Designing a nanobody against a helix-turn-helix protein

The target is a helix-turn-helix DNA-binding domain protein from unclassified Caudoviricetes.

Target sequence: MRPGEIVGEQIAEEGFRIRVLPPRPGARPITLSVGPAPRRHQPPRRRLRPNARTLYWVVAGELSEDRDESEHISRHYDFGIAIRSALRRANKLAAEPRRRKGKS

Starting nanobody, numbered sequentially along its chain: QVQLVESGGGLVQPGGSLRLSCAASGFTFRKYYMNWVRQPPGKGLEWVSGIFGSGSPATYADSVEGRFTIIRDNDKKMVYLQMTSLKTEDTAVYYCARYTISGNTLEFAHEGQGTQVTVSS

Predicted starting complex, target first:
Amino acid sequence: MRPGEIVGEQIAEEGFRIRVLPPRPGARPITLSVGPAPRRHQPPRRRLRPNARTLYWVVAGELSEDRDESEHISRHYDFGIAIRSALRRANKLAAEPRRRKGKS
Amino acid sequence: QVQLVESGGGLVQPGGSLRLSCAASGFTFRKYYMNWVRQPPGKGLEWVSGIFGSGSPATYADSVEGRFTIIRDNDKKMVYLQMTSLKTEDTAVYYCARYTISGNTLEFAHEGQGTQVTVSS
Repeated sequence: MRPGEIVGEQIAEEGFRIRVLPPRPGARPITLSVGPAPRRHQPPRRRLRPNARTLYWVVAGELSEDRDESEHISRHYDFGIAIRSALRRANKLAAEPRRRKGKS
Repeated sequence: QVQLVESGGGLVQPGGSLRLSCAASGFTFRKYYMNWVRQPPGKGLEWVSGIFGSGSPATYADSVEGRFTIIRDNDKKMVYLQMTSLKTEDTAVYYCARYTISGNTLEFAHEGQGTQVTVSS
């Protein structure tokens, strides 16, 4: 990956992955993953609501069912909105200065 | 080569029904969240519905909720859109699509010619 580059891809059948390389020297790629929240963190299904919505998380690193509630970066009830939220964070990381004087 | 081939469109009266089909090839179909998007005359793309590789969950735009059903068949590499209670506002070219990142924005990668749906009395 080149400095400031963002790459997005579908990961398995359950999520979307965004990888970003911050432009600062020595930075490693950061992964943001988007997908359904762990099942135990989903709101209860309600038979009286025919359009019950799935809760989606944005997390740093990989999705897993083992994640605690505190580990989400953001929460959304729309998959496309969740991906856009992750992409906004990736765009901020991609726009970081190559060097930060006095703030290491 | 990635290919998406839409079919099943036509002319129908308001209140009518149609079933759209999308045949996919050139990628690992079962792994991809698949979308239906549409382009009304003289307008941009509008998201309609999406479905995860496992077939669940399925999601819908508010304007089609309760009227349209998205279904997939991973063995046949097909996505379907069952449309009922059609309205004139549903008139559009319909495409199946995957999500993609282009120019730091989220876009729909629609590879096919689309299929025309016309709802008119």

All structures here are computed, so every effect on binding is a prediction rather than a measurement.

1. What does Y32H + N104P do to the starting binder? It ranks about the same, so the start remains the reference, the best design so far. In the binder's CDR1 loop, histidine rests against target Gln10 as tyrosine did. In CDR3, proline loses some contact with target Asn91 but preserves a backbone hydrogen bond to it. Binder Tyr33 also gains a backbone hydrogen bond to target Gln10.

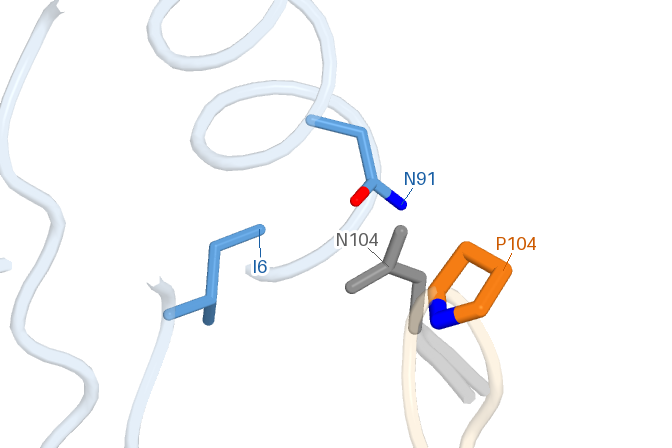
N104P near target Ile6 and Asn91, with the old side chain gray, the new one orange and target residues blue. Only one of the repeated predictions is pictured each time, with dashes for its possible hydrogen bonds; the discussion ignores those that don't recur across predictions.

2. How does Y32S fare? It ranks far lower and is dropped. Binder Tyr32 lay against target Gln10, and with serine the nanobody cannot be placed reliably. Since histidine was tolerated, this position probably needs a ring's broad surface.

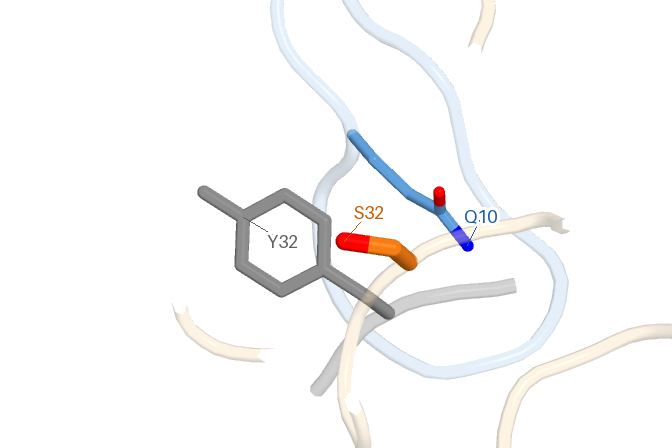
Y32S beside target Gln10.

3. What comes of T100V? It is predicted to bind better and becomes the reference. The swap replaces a hydroxyl with a methyl group in CDR3. Neither residue touches the target consistently, so contacts do not explain the gain.

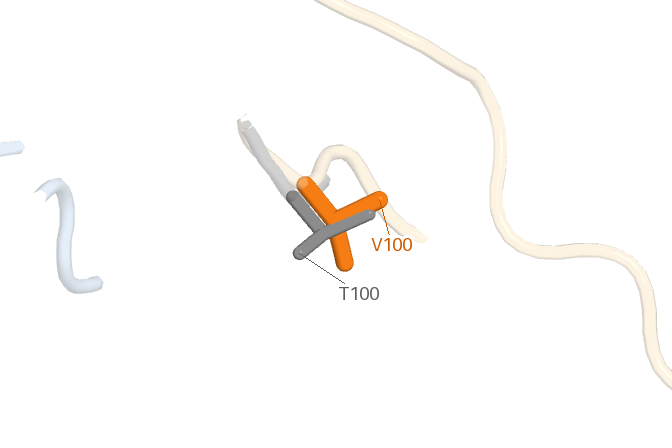
T100V, with no target residue close enough to draw.

4. What happens with F108L? The design ranks far lower, so Phe108 stays. This binder residue, late in CDR3, only grazed target Arg84, yet leucine leaves the complex uncertain. The larger ring may support the loop's shape.

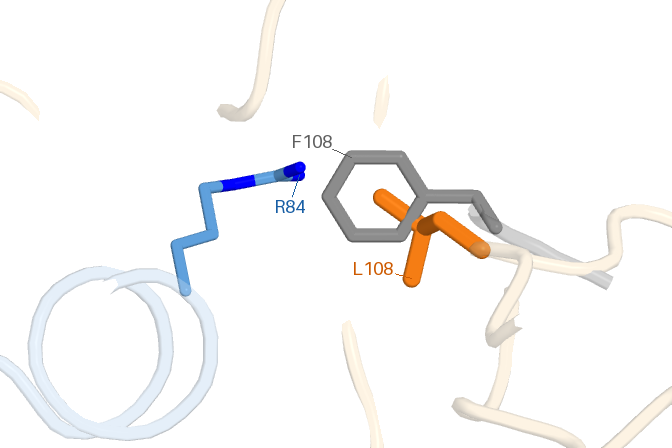
F108L near target Arg84, overlaid on the earlier pose.

5. How does Y33F + F52G compare? It ranks higher, and both swaps enter the reference. Without its hydroxyl, binder residue 33 still meets target Phe79 and gains a backbone hydrogen bond to target Gln10. In CDR2, Gly52 gives up the ring's contacts with target Glu14, Tyr56 and Phe79, merely brushing Glu14. Binder Ser56 now hydrogen-bonds to that glutamate, and binder Ile101 reaches target Ile6. Removing bulk may let the loops settle, but neither swap can be credited alone.

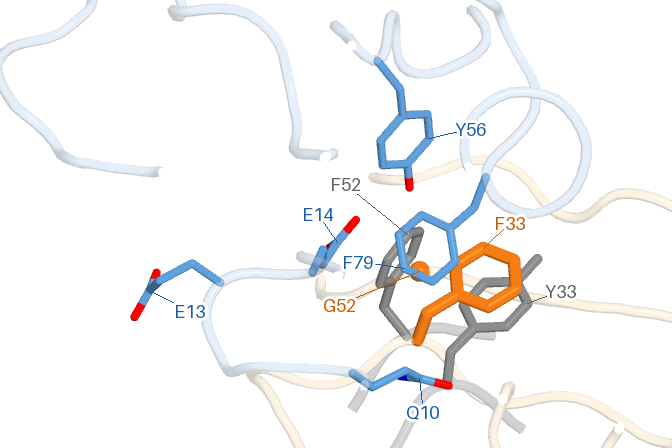
Y33F + F52G among target Gln10, Glu14, Tyr56 and Phe79.

6. What about F33L + G52L + T105N? Predicted binding is far worse, with no dependable placement, and the reference stands. The binder loses its aromatic partner for target Phe79, regains bulk near target Glu14 and alters a faint contact with target Leu87. Any of these could be responsible.

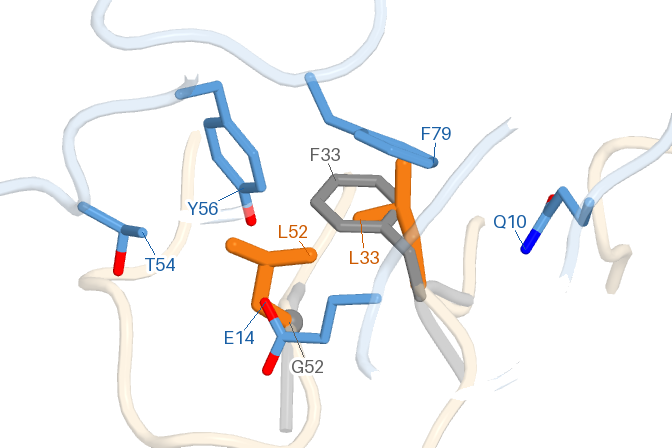
F33L + G52L near target Gln10, Glu14 and Phe79, overlaid on the earlier pose.

7. Where does S56H + P57G + N104G land? It ranks about level and is not kept. Binder His56 lacks serine's hydrogen bond to target Glu14, while Gly57 trades proline's contact with target Arg53 for light touches on Ala52 and Thr54. Binder Gly104 retains the backbone bond to target Asn91, which needs no side chain. Binder Leu106 gains target Gly80, but Ile101 loses target Ile6 and Ile18.

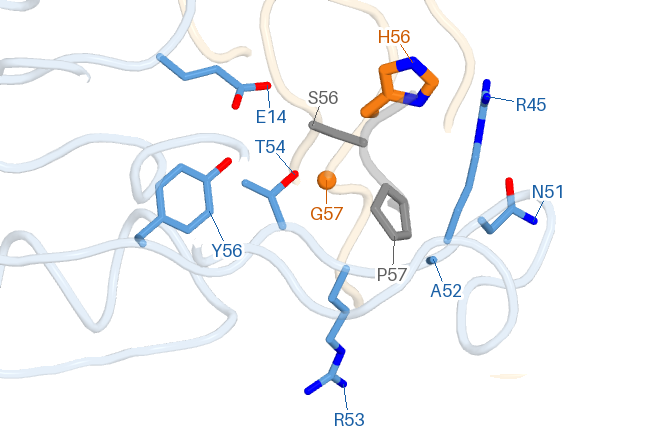
S56H + P57G near target Glu14, Ala52, Arg53 and Thr54.

8. What follows from G55Q + P57D + V100L? The ranking hardly moves, and the reference stays. Binder Gln55 loses glycine's backbone hydrogen bond to target Arg45, while binder Ser56 switches its bond from target Glu14 to that arginine. Binder Asp57 hydrogen-bonds to target Thr54 but sits near the similarly charged Glu14, so gains and costs may cancel. Binder Leu100 makes no lasting target contact.

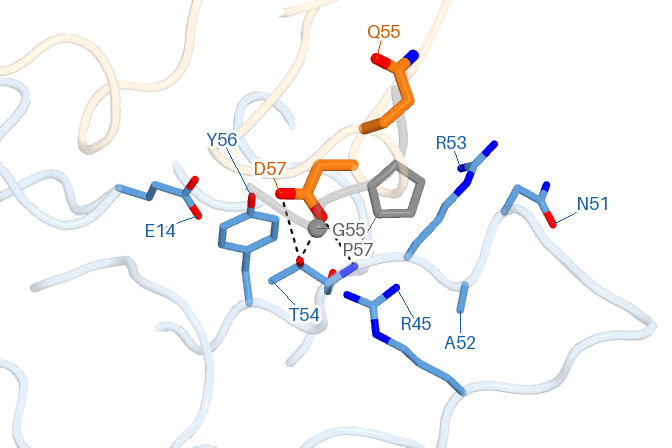
G55Q + P57D near target Glu14, Arg45, Arg53 and Thr54.

9. What is the effect of P57S + T105L? Predicted binding is about unchanged, and neither swap is carried forward. Binder residue 57 leaves target Arg53 and hydrogen-bonds to Thr54, perhaps offsetting lost contacts with target Glu14 and Ile6. Binder Leu105, though more hydrophobic than threonine, still only skims target Leu87.

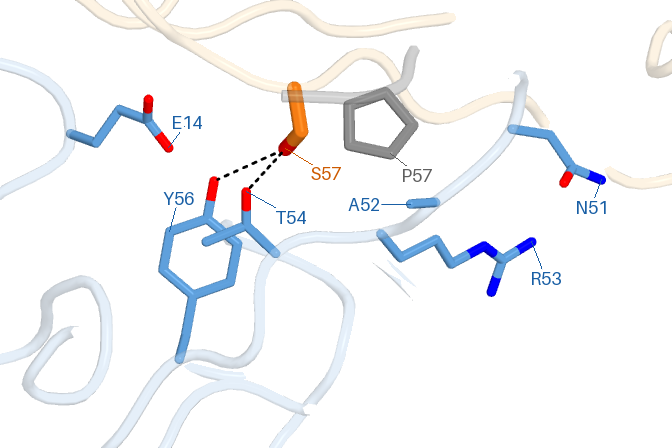
P57S near target Glu14, Arg53 and Thr54.

10. How does the binder take G53R + I101F? It ranks far lower, lacks a trustworthy bound structure and is set aside. The backbone of binder Gly53 hydrogen-bonded to target Glu14, while binder Ile101 nestled among target Ile6, Gly8, Phe16, Ile18 and Leu87. Arginine may distort CDR2, or phenylalanine may overfill that hydrophobic patch between strands and helix.

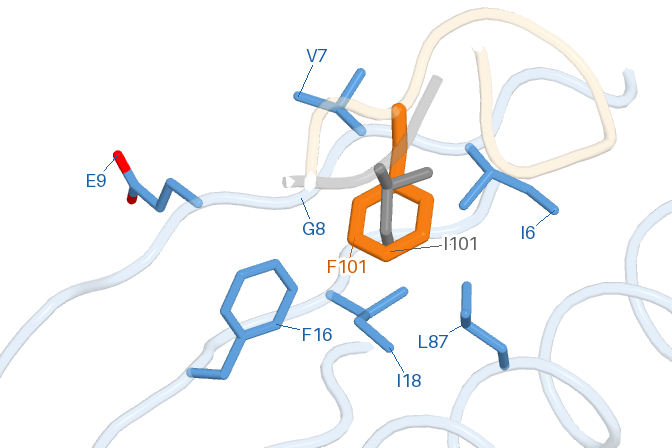
I101F among target Ile6, Gly8, Phe16, Ile18 and Leu87.

11. And F33G + G53W? This pair is predicted to bind far worse and is discarded. No reliable complex emerges. Plausibly, binder Gly33 leaves a gap against target Phe79, or bulky Trp53 disrupts the backbone bond to target Glu14.

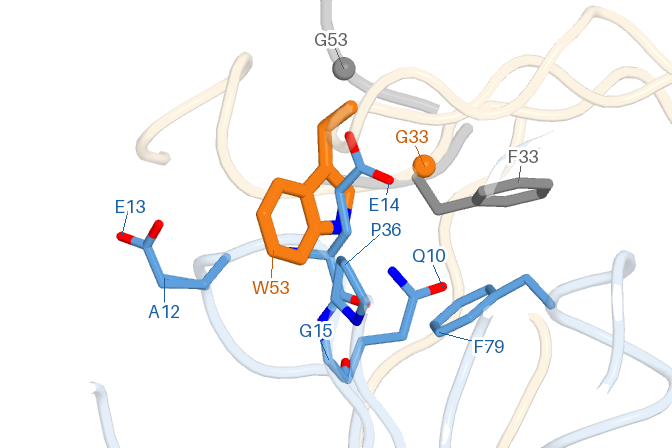
F33G + G53W near target Gln10, Glu14 and Phe79, overlaid on the earlier pose.

12. What does K31Q + G55K + L106R bring? It ranks far below the reference, which stays, and its placement is uncertain. Binder Lys31 had leaned on target Ala12, Gly55 had bonded through its backbone to target Arg45, and Leu106 had covered target Ile83 and Arg84. New positive charges near those arginines could be repelled, though the swaps are not separated.

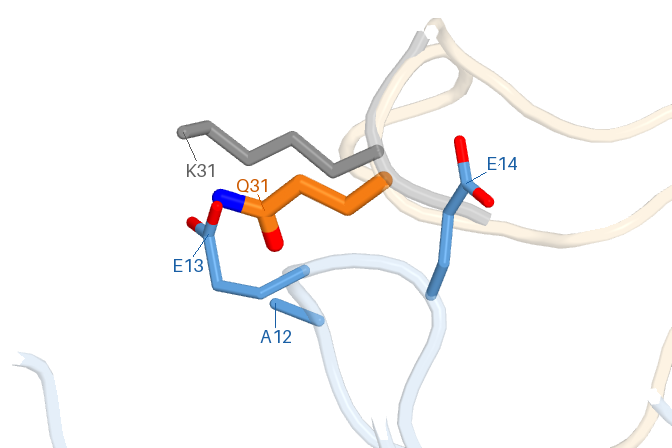
K31Q near target Ala12, Glu13 and Glu14, overlaid on the earlier pose.

13. How does A58T turn out? It ranks much the same, so Ala58 remains. Neither side chain at this edge of CDR2 steadily engages the target. Binder Ser56 loses its hydrogen bond to target Glu14, suggesting that bond is dispensable.

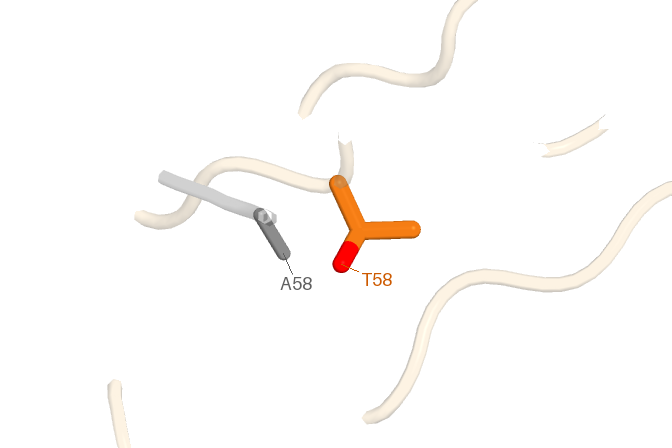
A58T, with no target residue near enough to show.

14. What results from F33Y + P57I + N104G? The design ranks far lower and is not kept. Binder Tyr33 still meets target Phe79 but loses the backbone bond to Gln10. Binder residue 57 moves from target Arg53 to Glu14, and Gly104 keeps the bond to target Asn91. Binder Glu65 gains a salt bridge to target Arg53, while Ser56 loses its bond to target Glu14 and Ile101 its contact with target Ile6. The restored hydroxyl may shift CDR1, but its effect is not isolated.

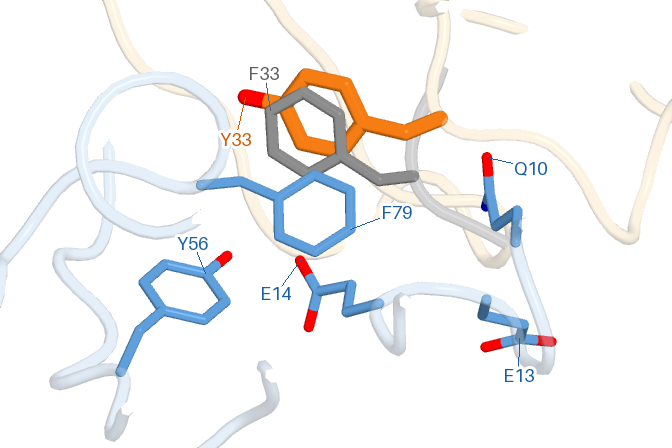
F33Y near target Gln10, Glu14, Tyr56 and Phe79.

15. What does P57I do alone? It is predicted to bind worse, so Pro57 stays. Isoleucine contacts target Thr54 instead of Arg53, and binder Ser56 loses its bond to target Glu14, a loss tolerated earlier. Glycine, aspartate and serine were accepted here alongside other swaps, so branched hydrophobic bulk may suit this polar area poorly. The larger drop in step 14 suggests its other swaps added a cost.

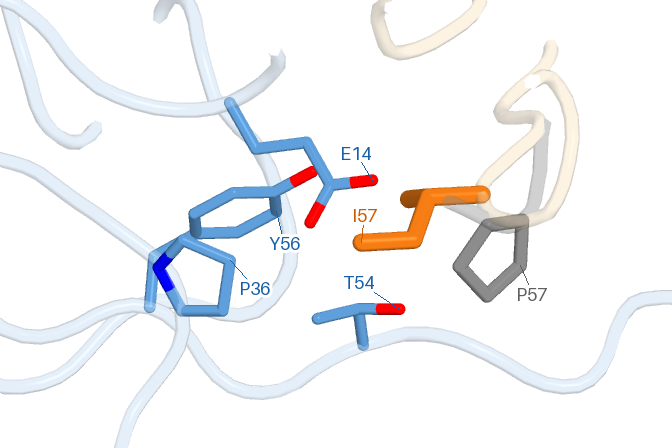
P57I near target Glu14, Thr54 and Tyr56, with the old binder overlaid on the new pose.

16. Where does K31L + N104I stand? It ranks far lower, without a credible placement, and is dropped. Binder Lys31 touched target Ala12, next to acidic Glu13 and Glu14, where its charge probably helps. At binder position 104, asparagine, proline and glycine all allowed the backbone bond to target Asn91, but branched isoleucine might crowd it. Either swap could account for the fall.

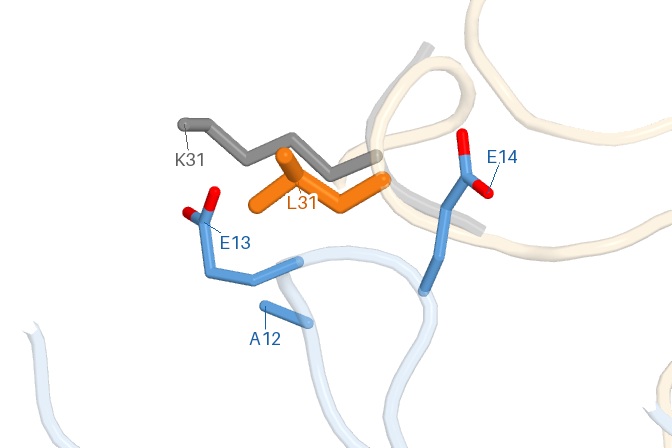
K31L near target Ala12, Glu13 and Glu14, overlaid on the earlier pose.

17. What about N35Y? Predicted binding is far worse, and the reference holds. Binder Asn35, just after CDR1, had no regular target contact, so lost contacts do not explain why the complex becomes uncertain. A large ring may crowd the residues supporting the binding loops.

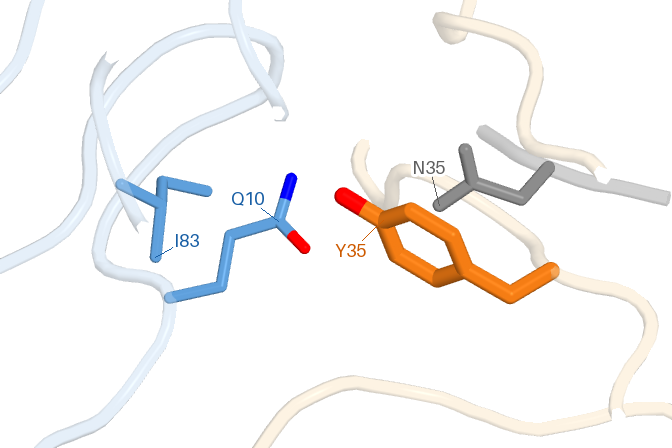
N35Y near target Gln10 and Ile83.

18. How does S56H + N104G + E107T fare? It ranks higher and becomes the reference. Binder His56 hydrogen-bonds to the backbone of target Pro50, replacing serine's bond to Glu14. Binder Gly104 loses the bond to target Asn91, and position 107 still has no steady target contact. Binder Ile101 gains contact with target Val7 and a backbone-to-backbone hydrogen bond with Gly8, perhaps because a more flexible CDR3 can approach that strand. S56H + N104G brought no gain in step 7, so keeping Pro57 or adding E107T appears to matter.

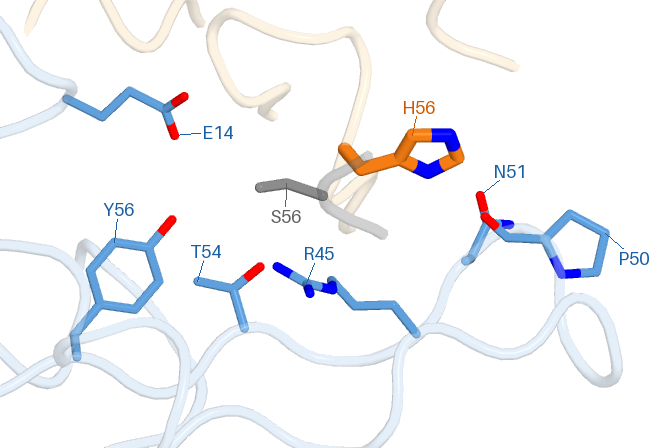
S56H near target Glu14, Arg45, Pro50 and Thr54.

19. What happens with I101R? It ranks far lower, and isoleucine stays. Binder Ile101 fitted against target Ile6, Val7, Gly8, Phe16, Ile18 and Leu87, whereas the arginine variant cannot be positioned with confidence. Burying a long, charged side chain in this nonpolar patch is probably costly.

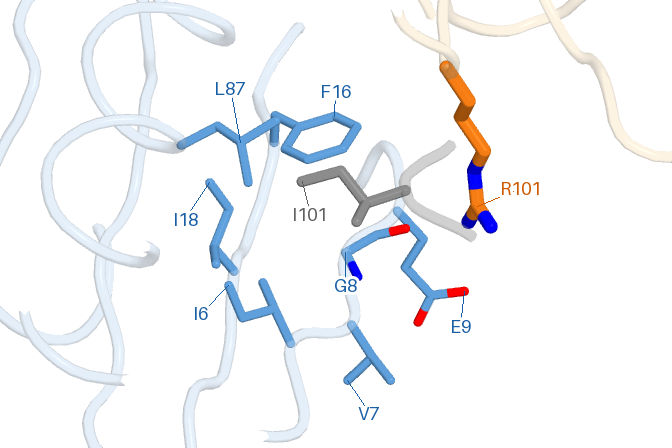
I101R among target Ile6, Gly8, Phe16, Ile18 and Leu87, overlaid on the earlier pose.

The best design comes from step 18. It carries Y33F + F52G + S56H + T100V + N104G + E107T, has a confidently modelled interface and is predicted to bind far better than the start.

Final sequence: QVQLVESGGGLVQPGGSLRLSCAASGFTFRKYFMNWVRQPPGKGLEWVSGIGGSGHPATYADSVEGRFTIIRDNDKKMVYLQMTSLKTEDTAVYYCARYVISGGTLTFAHEGQGTQVTVSS

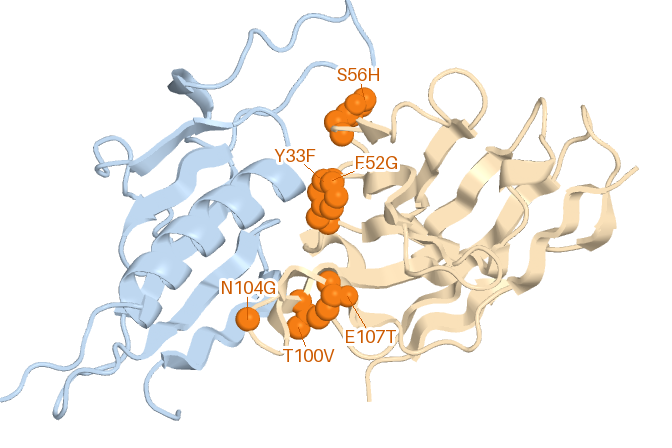
The final complex, with the target pale blue, the binder pale orange and side chains that differ from the start as orange spheres.

What does this target want from a binder? The predictions favor hydrophobic side chains across its strands and neighboring helix. Binder Ile101 fills the patch around target Phe16, Ile18 and Leu87 while pairing with the backbone of Gly8. Binder Phe33 and Tyr99 bring rings to target Phe79 and backbone hydrogen bonds to Gln10, and binder Leu106 covers target Ile83 and Arg84.

Around that core, they favor a ring at binder position 32 against target Gln10, and lysine at 31, which forms a salt bridge with target Glu13 in the final model. The preferred combination has glycines at binder positions 52, 53 and 104, His56 reaching the target backbone, and Pro57 against target Thr54. Binder Asn35, Val100 and Phe108 matter despite little direct contact.

Single swaps argue against arginine at binder position 101, serine at 32, tyrosine at 35, isoleucine at 57 and leucine at 108. Combined swaps warn, less certainly, against bulk at 52 or 53, losing the ring at 33, and positive charge beside the target's arginines.